# Helices and a Loop Against a Nucleotidyltransferase Domain

The target is a nucleotidyltransferase domain-containing protein from Campylobacterota.

Target sequence: MTNIENIKLEIIKQLKPLNIDRIVLFGSHAYGKPHQDSDIDLYVVTNDDFMPQSWREKSKIYLKIANRLDDIMSTTPVDLIVHTKQMYQKFKELNSSFYKNDILRGQVLWQQN

Starting binder sequence: MELIKEMKEKFGLSDEEEEILREKFDELIEAFIKKLKGEVGSFRKEIRKIFEDAGLSEQQLTKLVFVASKILMIMFPEILEELEQ

Predicted starting complex, target first:
């Protein structure tokens, strides 16, 4: 089992208990050719059903996930993006090139239903 | 601006570290845009280069790179909207 596969399993193990909607790996580790220094690009949607209204709220949502991954992040460069369900819906409605080319092409590591 | 102050409090940045973060912030945004365009091999190393001229200890440098990357990731939706327009 490769190092990236072990990291994927650990991410799923750590985040699954938090009742999240989905975990998506994107970037070079999903569909590119990663280098030894390549970041792991991770997109997480929580089951929170609200739109954060302040930087304080956005920070709290982000850090809840990030703190759970602290051990992994201490040894592996992980670039984590965290959206609530409502942020994710708005992100899809923007239909940006980033959403189409990076997130939709990503590897779904875990999805609730 | 407000997010930097929040992160200063949460991660215990000194006034010096906060000032350096604010001075370098435009360069940090540019580095994140390059990452989103796939132009950066290691985002952590790119951010680290931005702070190398600031006369920081290795411990301070590591902390600022960590905090800066979290700030940029929290700001992701706003940065993406600017990039896509």
């Amino acid at each position: 089992m490769t190092n990236i596969e072990n990291i994927k399993l650990e991410i799923i193990k750590q985040l699954k208990p938090l009742n999240i909607d989905r975990i998506v790996l994107f970037g070079s580790h999903a569909y590119g050719k990663p280098h030894q220094d390549s970041d792991i690009d991770l997109y997480v949607v929580t089951n929170d059903d609200f739109m954060p209204q302040s930087w304080r709220e956005k920070s709290k949502i982000y850090l809840k996930i990030a703190n759970r991954l602290d051990d992994i992040m201490s040894t592996t460069p992980v670039d984590l993006i965290v959206h609530t369900k409502q942020m994710y819906q708005k992100f899809k409605e923007l239909n940006s090139s980033f959403y189409k080319n990076d997130i939709l092409r990503g590897q779904v590591l875990w999805q609730q239903n | 601006m407000e997010l930097i102050k929040e992160m200063k409090e949460k991660f215990g940045l000194s006034d010096e570290e906060e000032e350096i973060l604010r001075e370098k912030f435009d360069e940090l945004i540019e580095a994140f845009i390059k990452k989103l365009k796939g132009e950066v091999g290691s985002f952590r190393k790119e951010i680290r280069k931005i702070f190398e001229d600031a006369g920081l200890s290795e411990q301070q440098l590591t902390k600022l790179v960590f905090v800066a990357s979290k700030i940029l990731m929290i700001m992701f939706p706003e940065i993406l909207e600017e990039l896509e327009q």

Every structure and every verdict on binding below is computed, not measured.

## The loop before helix 3

Variant S42->G, made from the starting design, is annotated as affinity-preserving, by prediction only. The running best therefore stays as it was. Binder residue S42 sits in the loop leading into helix 3, against the target's D37. With glycine there, only a marginal contact with D37 remains. The serine's contact seems to be worth little, presumably because so small a side chain buries little surface.

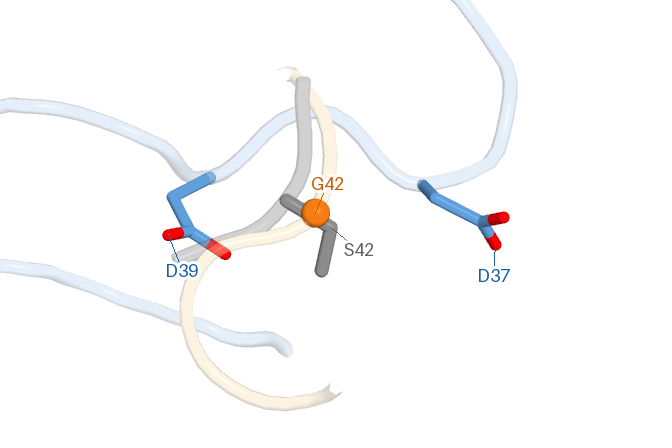
S42->G beside target residues D37 and D39, with the old side chain gray, the new one orange and the target's residues blue. Here and below, any dashes link polar atoms that lie close in one sampled model; the text goes by what most predictions agree on, which may be fewer bonds.

## Helix 4 and its partners

The running best is next altered by M73->W + F76->R. Its predicted grip on the target is thereby greatly loosened, and the pair is dropped. Both residues lie on helix 4. M73 rests on the target's Y62, D79 and L80, while F76 fills a pocket formed by I81, H83, F91 and F98. The variant's placement is too uncertain for its new contacts to be read. A charged arginine probably suits that largely nonpolar pocket poorly, but the two mutations are not separated here.

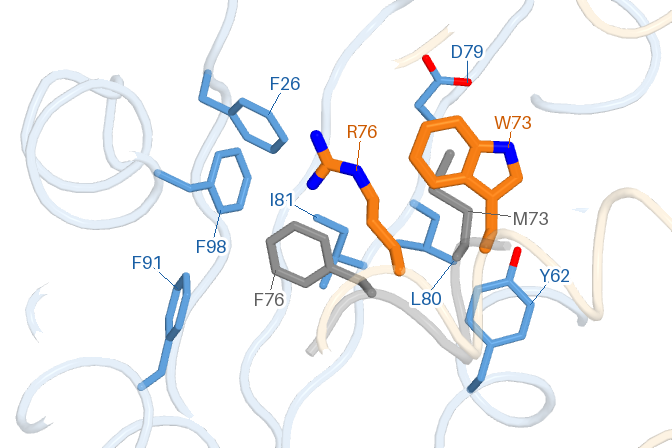
M73->W and F76->R, with target residues F26, Y62, D79, L80, I81, F91 and F98.

Note on K10->E + I74->A: predicted binding goes down, and by a wide margin, so neither mutation is kept. K10, on helix 1, lies against the target's L63. I74, on helix 4, is surrounded by W55, K58, S59 and Y62. Again the model offers no dependable pose. Alanine is much smaller than isoleucine and would be expected to fill less of the space among those four residues, though the charge reversal at position 10 may also contribute.

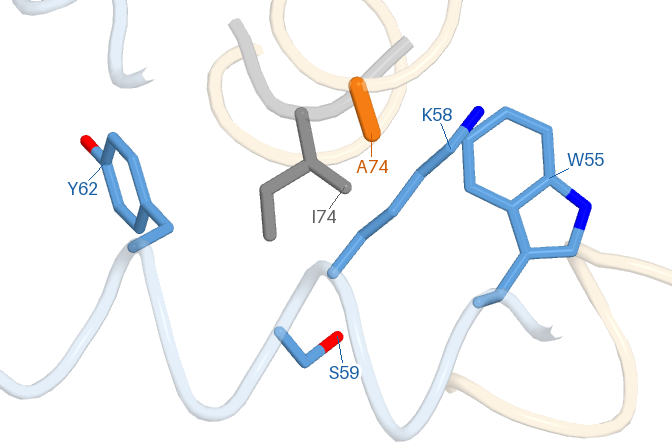
I74->A among target residues W55, K58, S59 and Y62.

Against the target, K35->N + F76->A makes for a much worse binder, as modelled, and the running best stands. K35, on helix 2, forms salt bridges with the target's D39, D41 and D79. F76 is the helix 4 residue in the aromatic pocket. The mutations remove a positive charge and a large ring together. Either loss could plausibly hurt, and with no reliable pose the model cannot apportion the damage.

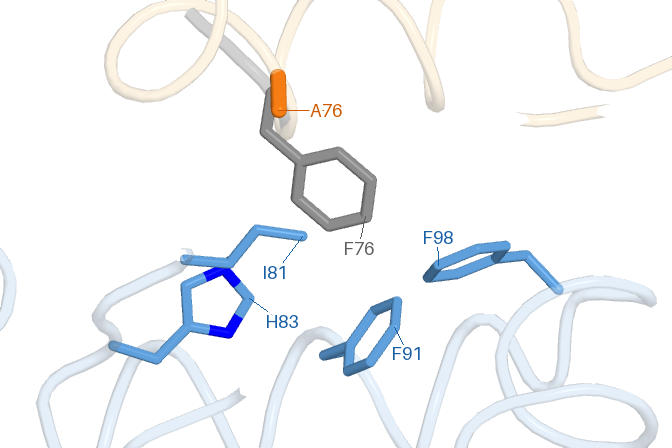
F76->A laid onto the earlier design's pose, with target residues I81, H83, F91 and F98.

It is the K70->A + L80->I variant whose binding to the target is assessed here, and that binding is predicted to be stronger than that of the running best. Both mutations are carried forward. On helix 4, A70 still rests on the target's Y62, as the longer lysine did. I80 keeps only a slight contact with F98, where L80 had lain against both F91 and F98. These contacts do not explain the gain, and neither mutation can claim it alone.

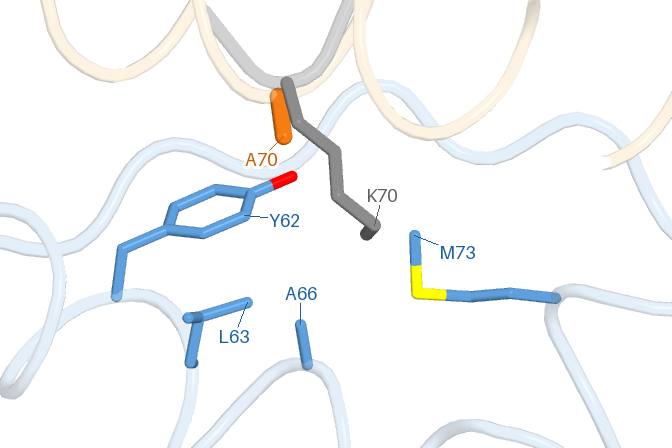
K70->A, with target residues Y62, L63, A66 and M73.

## The loop and the acidic strands

Variant S42->N, built on the new running best, is annotated as affinity-preserving in the predictions, and it is not adopted. In the loop, N42 keeps S42's contact with the target's D37 and adds a side-chain hydrogen bond to that residue's backbone. Elsewhere, binder K35 gains a salt bridge with D39 and G41 a backbone hydrogen bond to D39. Against this, R44 leaves P77 and E84 loses its bond to the backbone of S97. The gains and losses may simply offset each other.

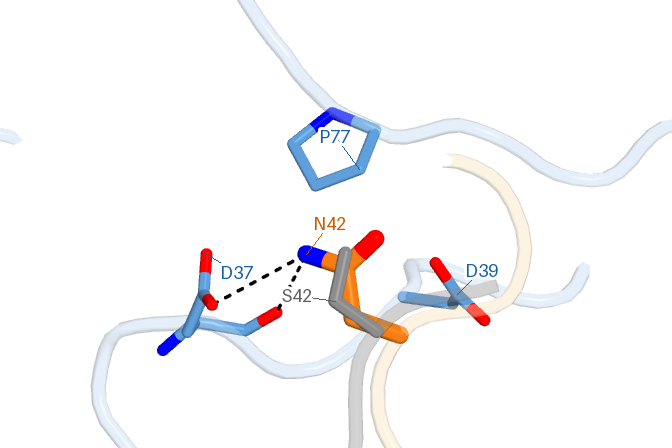
S42->N near target residues D37, D39 and P77.

The binder is altered by K35->S + F43->K. Its grip on the target is thereby loosened, according to the prediction, and the running best is unchanged. On helix 2, K35 had paired with the target's D41 and D79; S35 makes no lasting contact. At the start of helix 3, K43 still touches D79 and now forms a salt bridge with it, but F43's backbone hydrogen bond to D39 is gone. One likely cost is that the new lysine replaces the charge pairing at D79 but not at D41.

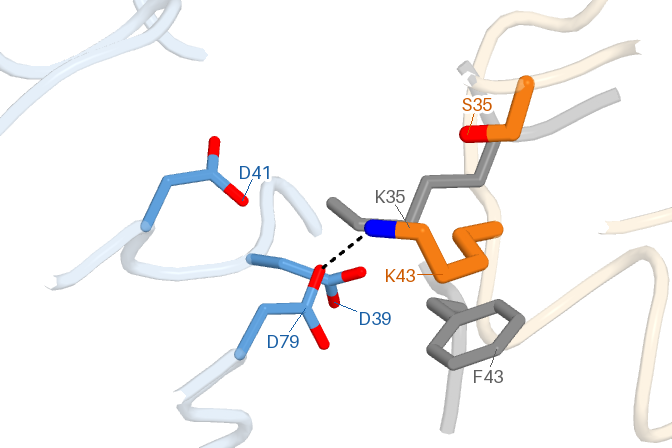
K35->S and F43->K, with target residues D39, D41 and D79.

## Helix 1 at leucine 63

Note on M7->R: binding is predicted to go down, and the mutation is set aside. M7 sits on helix 1 against the target's L63. Arginine turns instead to W55, leaving that leucine contact behind. Two neighboring contacts also disappear, E6 against R56 and E78 against W55. A plausible reading is that a nonpolar side chain suits L63 better than a charged one.

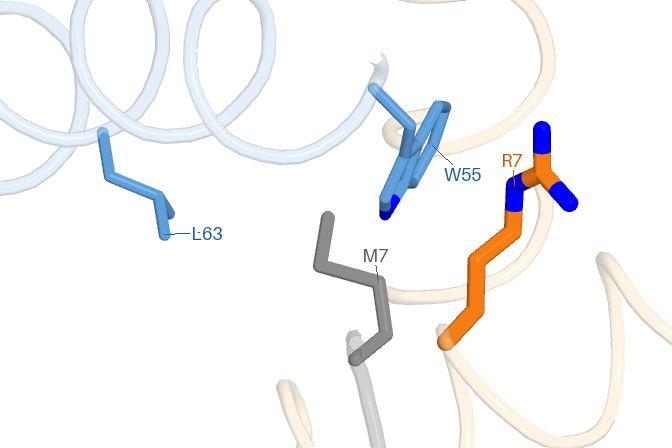
M7->R, with target residues W55 and L63.

Against the target, F11->L makes for a better binder in the model, and it joins the running best. Position 11 is also on helix 1, and leucine keeps phenylalanine's contact with the target's L63. Binder K10 now forms a hydrogen bond to S59 as well. The smaller nonpolar side chain may simply fit here with less crowding, while still offering L63 the greasy surface it favors.

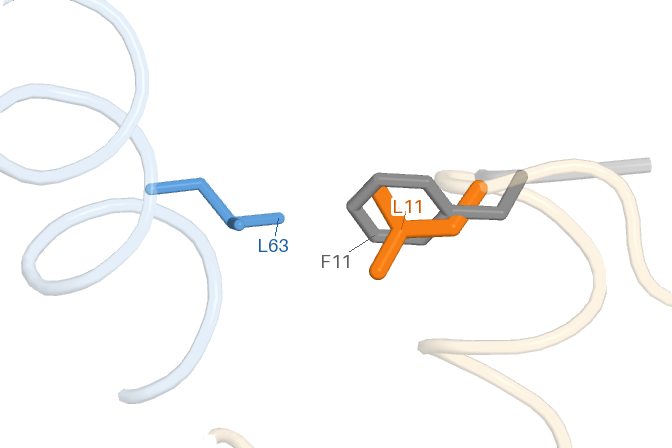
F11->L against target residue L63.

## Helix 3 beside D39

It is the F43->Y + R44->L variant whose binding to the target is assessed here, and that binding is predicted to be far weaker than that of the running best. The mutations are rejected. At the start of helix 3, F43 lies on the target's D79 and R44 on P77, and each gives a backbone hydrogen bond to D39. The new pose is not trustworthy. Leucine does remove a positive charge near acidic residues, which could be costly, but the share due to tyrosine is unknown.

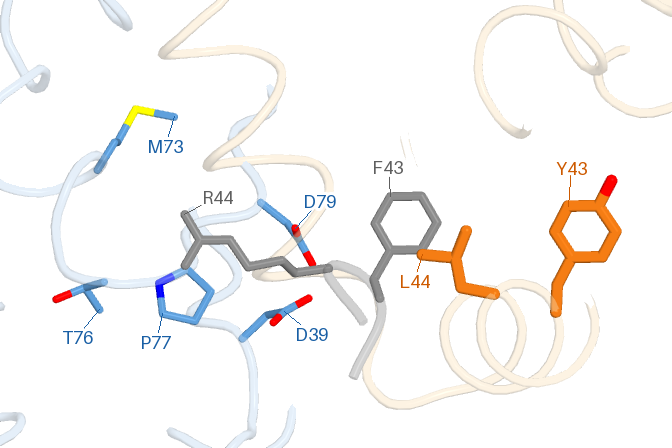
F43->Y and R44->L laid onto the earlier design's pose, with target residues D39, M73, T76, P77 and D79.

## Helices 1 and 4 around L63 and W55

Variant L11->R + E78->D is annotated as affinity-lowering, again a prediction, and is not kept. On helix 1, R11 gives up the target's L63 for a hydrogen bond to N67 and a salt bridge with D70. On helix 4, the shorter D78 nearly loses E78's contact with W55 and its salt bridge with K58. K10 also loses its bond to S59 and ends up near the like-charged R56, while binder F66 gains contacts with L63 and A66. The new polar contacts apparently do not repay the combined losses.

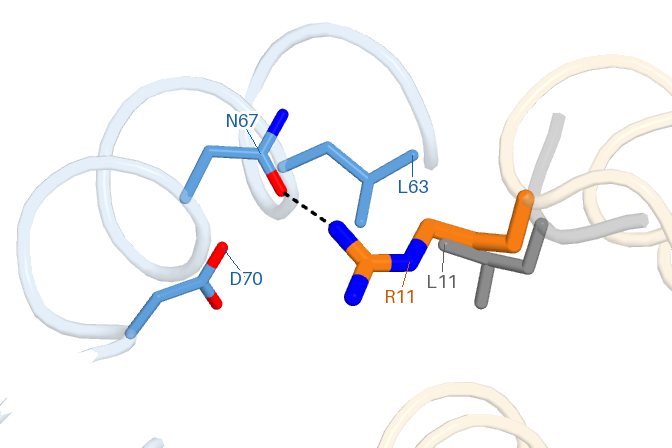
L11->R, with target residues L63, N67 and D70.

The binder is altered by I74->A, this time on its own. Its predicted grip on the target is thereby greatly loosened, and isoleucine stays. On helix 4, I74 touches the target's W55, K58, S59 and Y62. The variant yields no dependable pose, so the lost contacts cannot be listed. Still, the large drop now belongs to this one mutation, and the likely cause is the loss of nonpolar bulk.

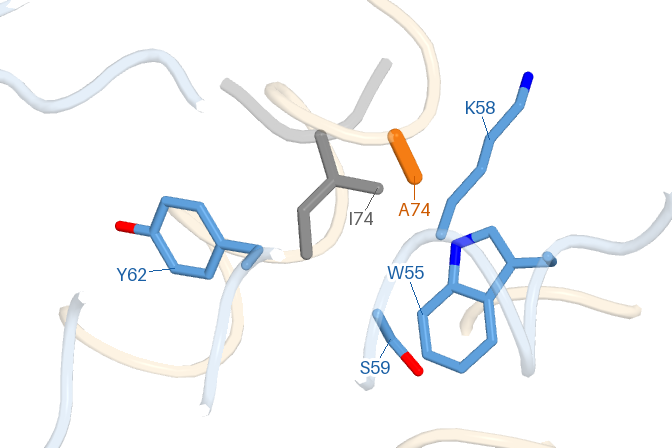
I74->A, with target residues W55, K58, S59 and Y62.

Note on F43->Y + I74->K: predicted binding goes down, again by a wide margin, and the running best holds. F43 begins helix 3 beside the target's D79; I74 occupies the same helix 4 site as before. The pose is once more unreliable. Lysine is long but charged, and it would probably sit badly beside the target's own K58. The contribution of tyrosine at position 43 remains unresolved.

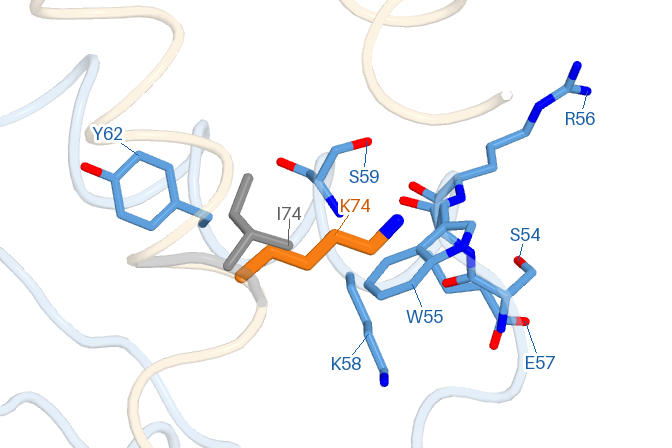
I74->K laid onto the earlier design's pose, with target residues S54, W55, R56, E57, K58, S59 and Y62.

## The loop, and helix 4 at H83

Against the target, S42->G + P77->D makes for a far better binder, as predicted, and both mutations enter the running best. In the loop, G42 touches the target's H35, D37 and D39 only lightly. On helix 4, P77 had grazed H83 and M87, whereas D77 rests on H83 and hydrogen-bonds to it. Binder L36 now reaches F98, and R44 gains contact with D39 and a salt bridge with D79; E84 loses its bond to S97. An acidic side chain plausibly suits a histidine better than proline does. S42->G alone was neutral in an earlier background, which points toward position 77 without proving it.

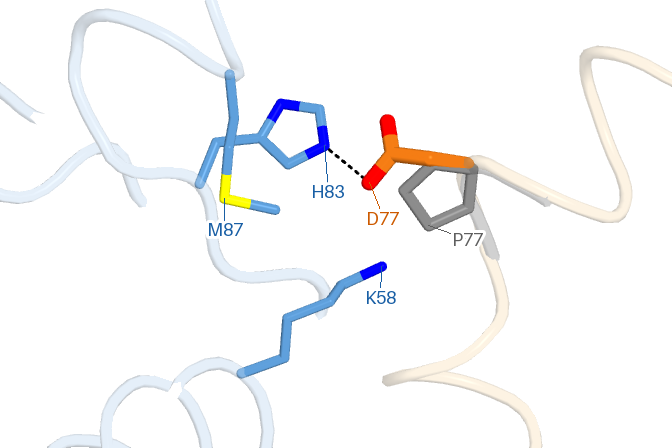
P77->D, with target residues K58, H83 and M87.

## Helices 3 and 4 across the strands

It is the K45->R + F76->Y variant whose binding to the target is assessed here, and that binding is predicted to be weaker than that of the running best. Neither mutation is kept. On helix 3, R45 preserves lysine's contact and salt bridge with the target's D37. On helix 4, Y76 still meets I81 and F98 but loses H83 and F91. L36 also leaves F98, and R44 leaves D39, while E84 regains its bond to S97. Tyrosine's added polar group may be unwelcome in this pocket.

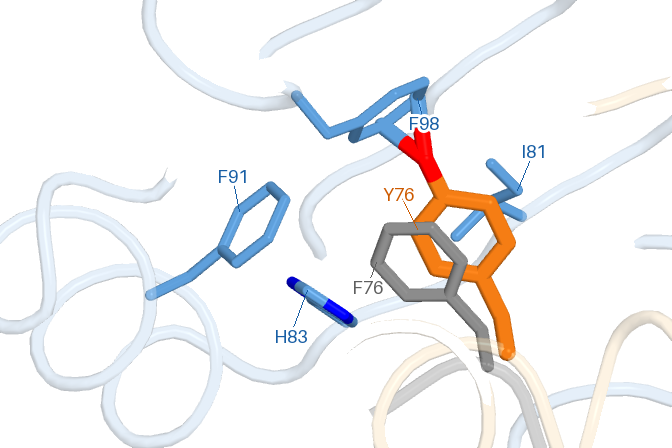
F76->Y, with target residues I81, H83, F91 and F98.

Variant K45->Y is annotated as affinity-preserving, on the model's evidence, and the running best keeps its lysine. On helix 3, Y45 holds no lasting contact with the target, so both the touch and the salt bridge at D37 are lost. R44 also gives up its contact with D39. That the prediction barely moves suggests that the charge pair at D37 is dispensable, perhaps because it is exposed to water.

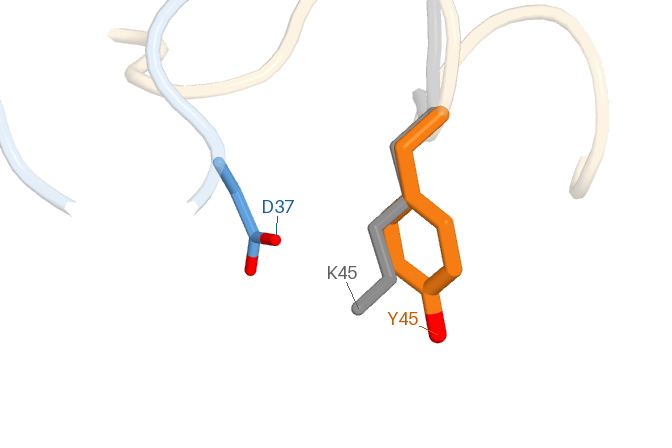
K45->Y near target residue D37.

The binder is altered by M73->W + E84->K. Its grip on the target is thereby kept as it was, so far as the model can tell, and the pair is not adopted. On helix 4, W73 retains the target's Y62, D79 and L80, adding I81 and a hydrogen bond to D79. Farther along, K84 loses E84's contact with S96 and bond to the backbone of S97. K35 and R44 also lose contacts around D79 and D39. Tryptophan's larger surface may offset those losses.

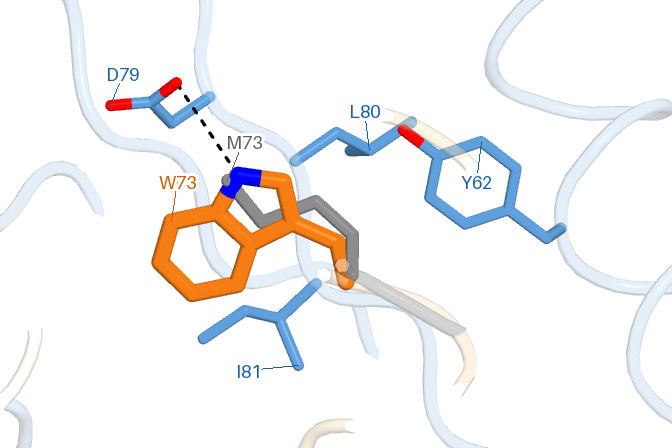
M73->W, with target residues Y62, D79, L80 and I81.

## Helix 2 at F98, and helix 1 at R56

Note on L36->K: binding is predicted to go down, and leucine stays. On helix 2, L36 lies against the target's F98. Lysine abandons that ring and forms a salt bridge with D102 instead. D77 gains contact with F91, but K35 loses its packing against D79, R44 leaves D39 and F76 leaves H83. Here a new charge pair seems a poor exchange for a nonpolar contact with an aromatic ring.

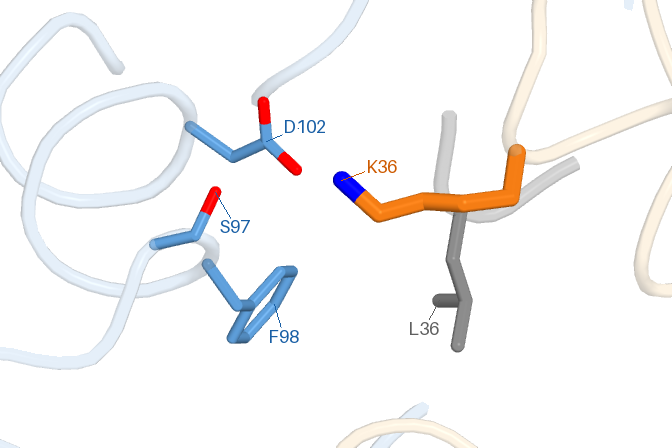
L36->K, with target residues S97, F98 and D102.

Against the target, E6->D + I74->A makes for a worse binder in the prediction, and the running best stands. On helix 1, D6 keeps the salt bridge with the target's R56 and gains a hydrogen bond to S59, but leaves W55. On helix 4, A74 has only faint contact with W55 and K58, and the backbone hydrogen bond to K58 is lost. M7 and K10 pick up small contacts with S59 and R56, while R44 leaves D39. The reduced nonpolar bulk at position 74 is a likely contributor.

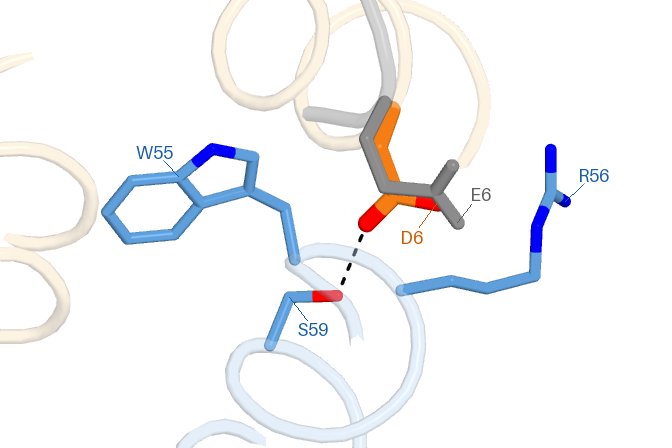
E6->D, with target residues W55, R56 and S59.

## The final design

The overall best is the design carrying F11->L, S42->G, K70->A, P77->D and L80->I, and it is predicted to bind far better than the starting design.

Final binder sequence: MELIKEMKEKLGLSDEEEEILREKFDELIEAFIKKLKGEVGGFRKEIRKIFEDAGLSEQQLTKLVFVASAILMIMFDEIIEELEQ

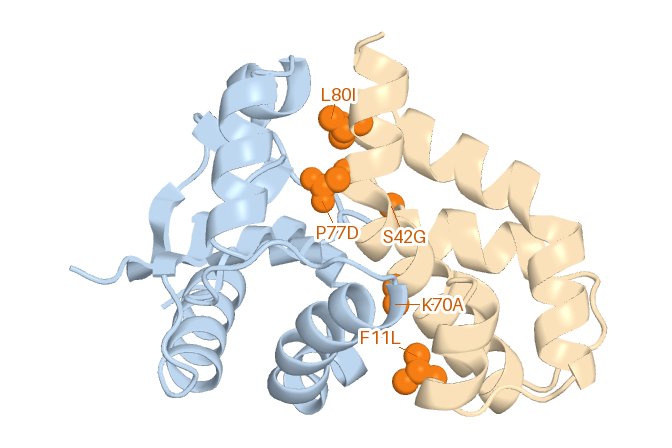
The whole final complex, with the target pale blue, the binder pale orange and the side chains that differ from the start shown as orange spheres.

## What this target wants from a binder

The predictions favor a nonpolar core on helix 4. Position 74 wants a bulky nonpolar side chain among the target's W55, K58, S59 and Y62: alanine alone is costly, and lysine fails in company. Position 76 appears to want phenylalanine against I81, H83, F91 and F98, since arginine, alanine and tyrosine all accompany losses, though never alone. Position 73 accepts methionine, and perhaps tryptophan.

Around the target's L63, helix 1 does best with nonpolar side chains. Leucine is favored at position 11, and arginine at position 7 is unfavorable. On helix 2, leucine at position 36 suits F98 better than lysine does.

Near the target's D39, D41 and D79, positive charge at positions 35 and 44 looks useful, but both were changed only alongside position 43. Position 45 is more forgiving, as is the loop at position 42. Aspartate at position 77 is a promising partner for H83, with the caveat that it arrived together with glycine at 42.

What the predictions advise against is trimming the helix 4 core, or trading nonpolar contacts at L63 and F98 for new charge pairs.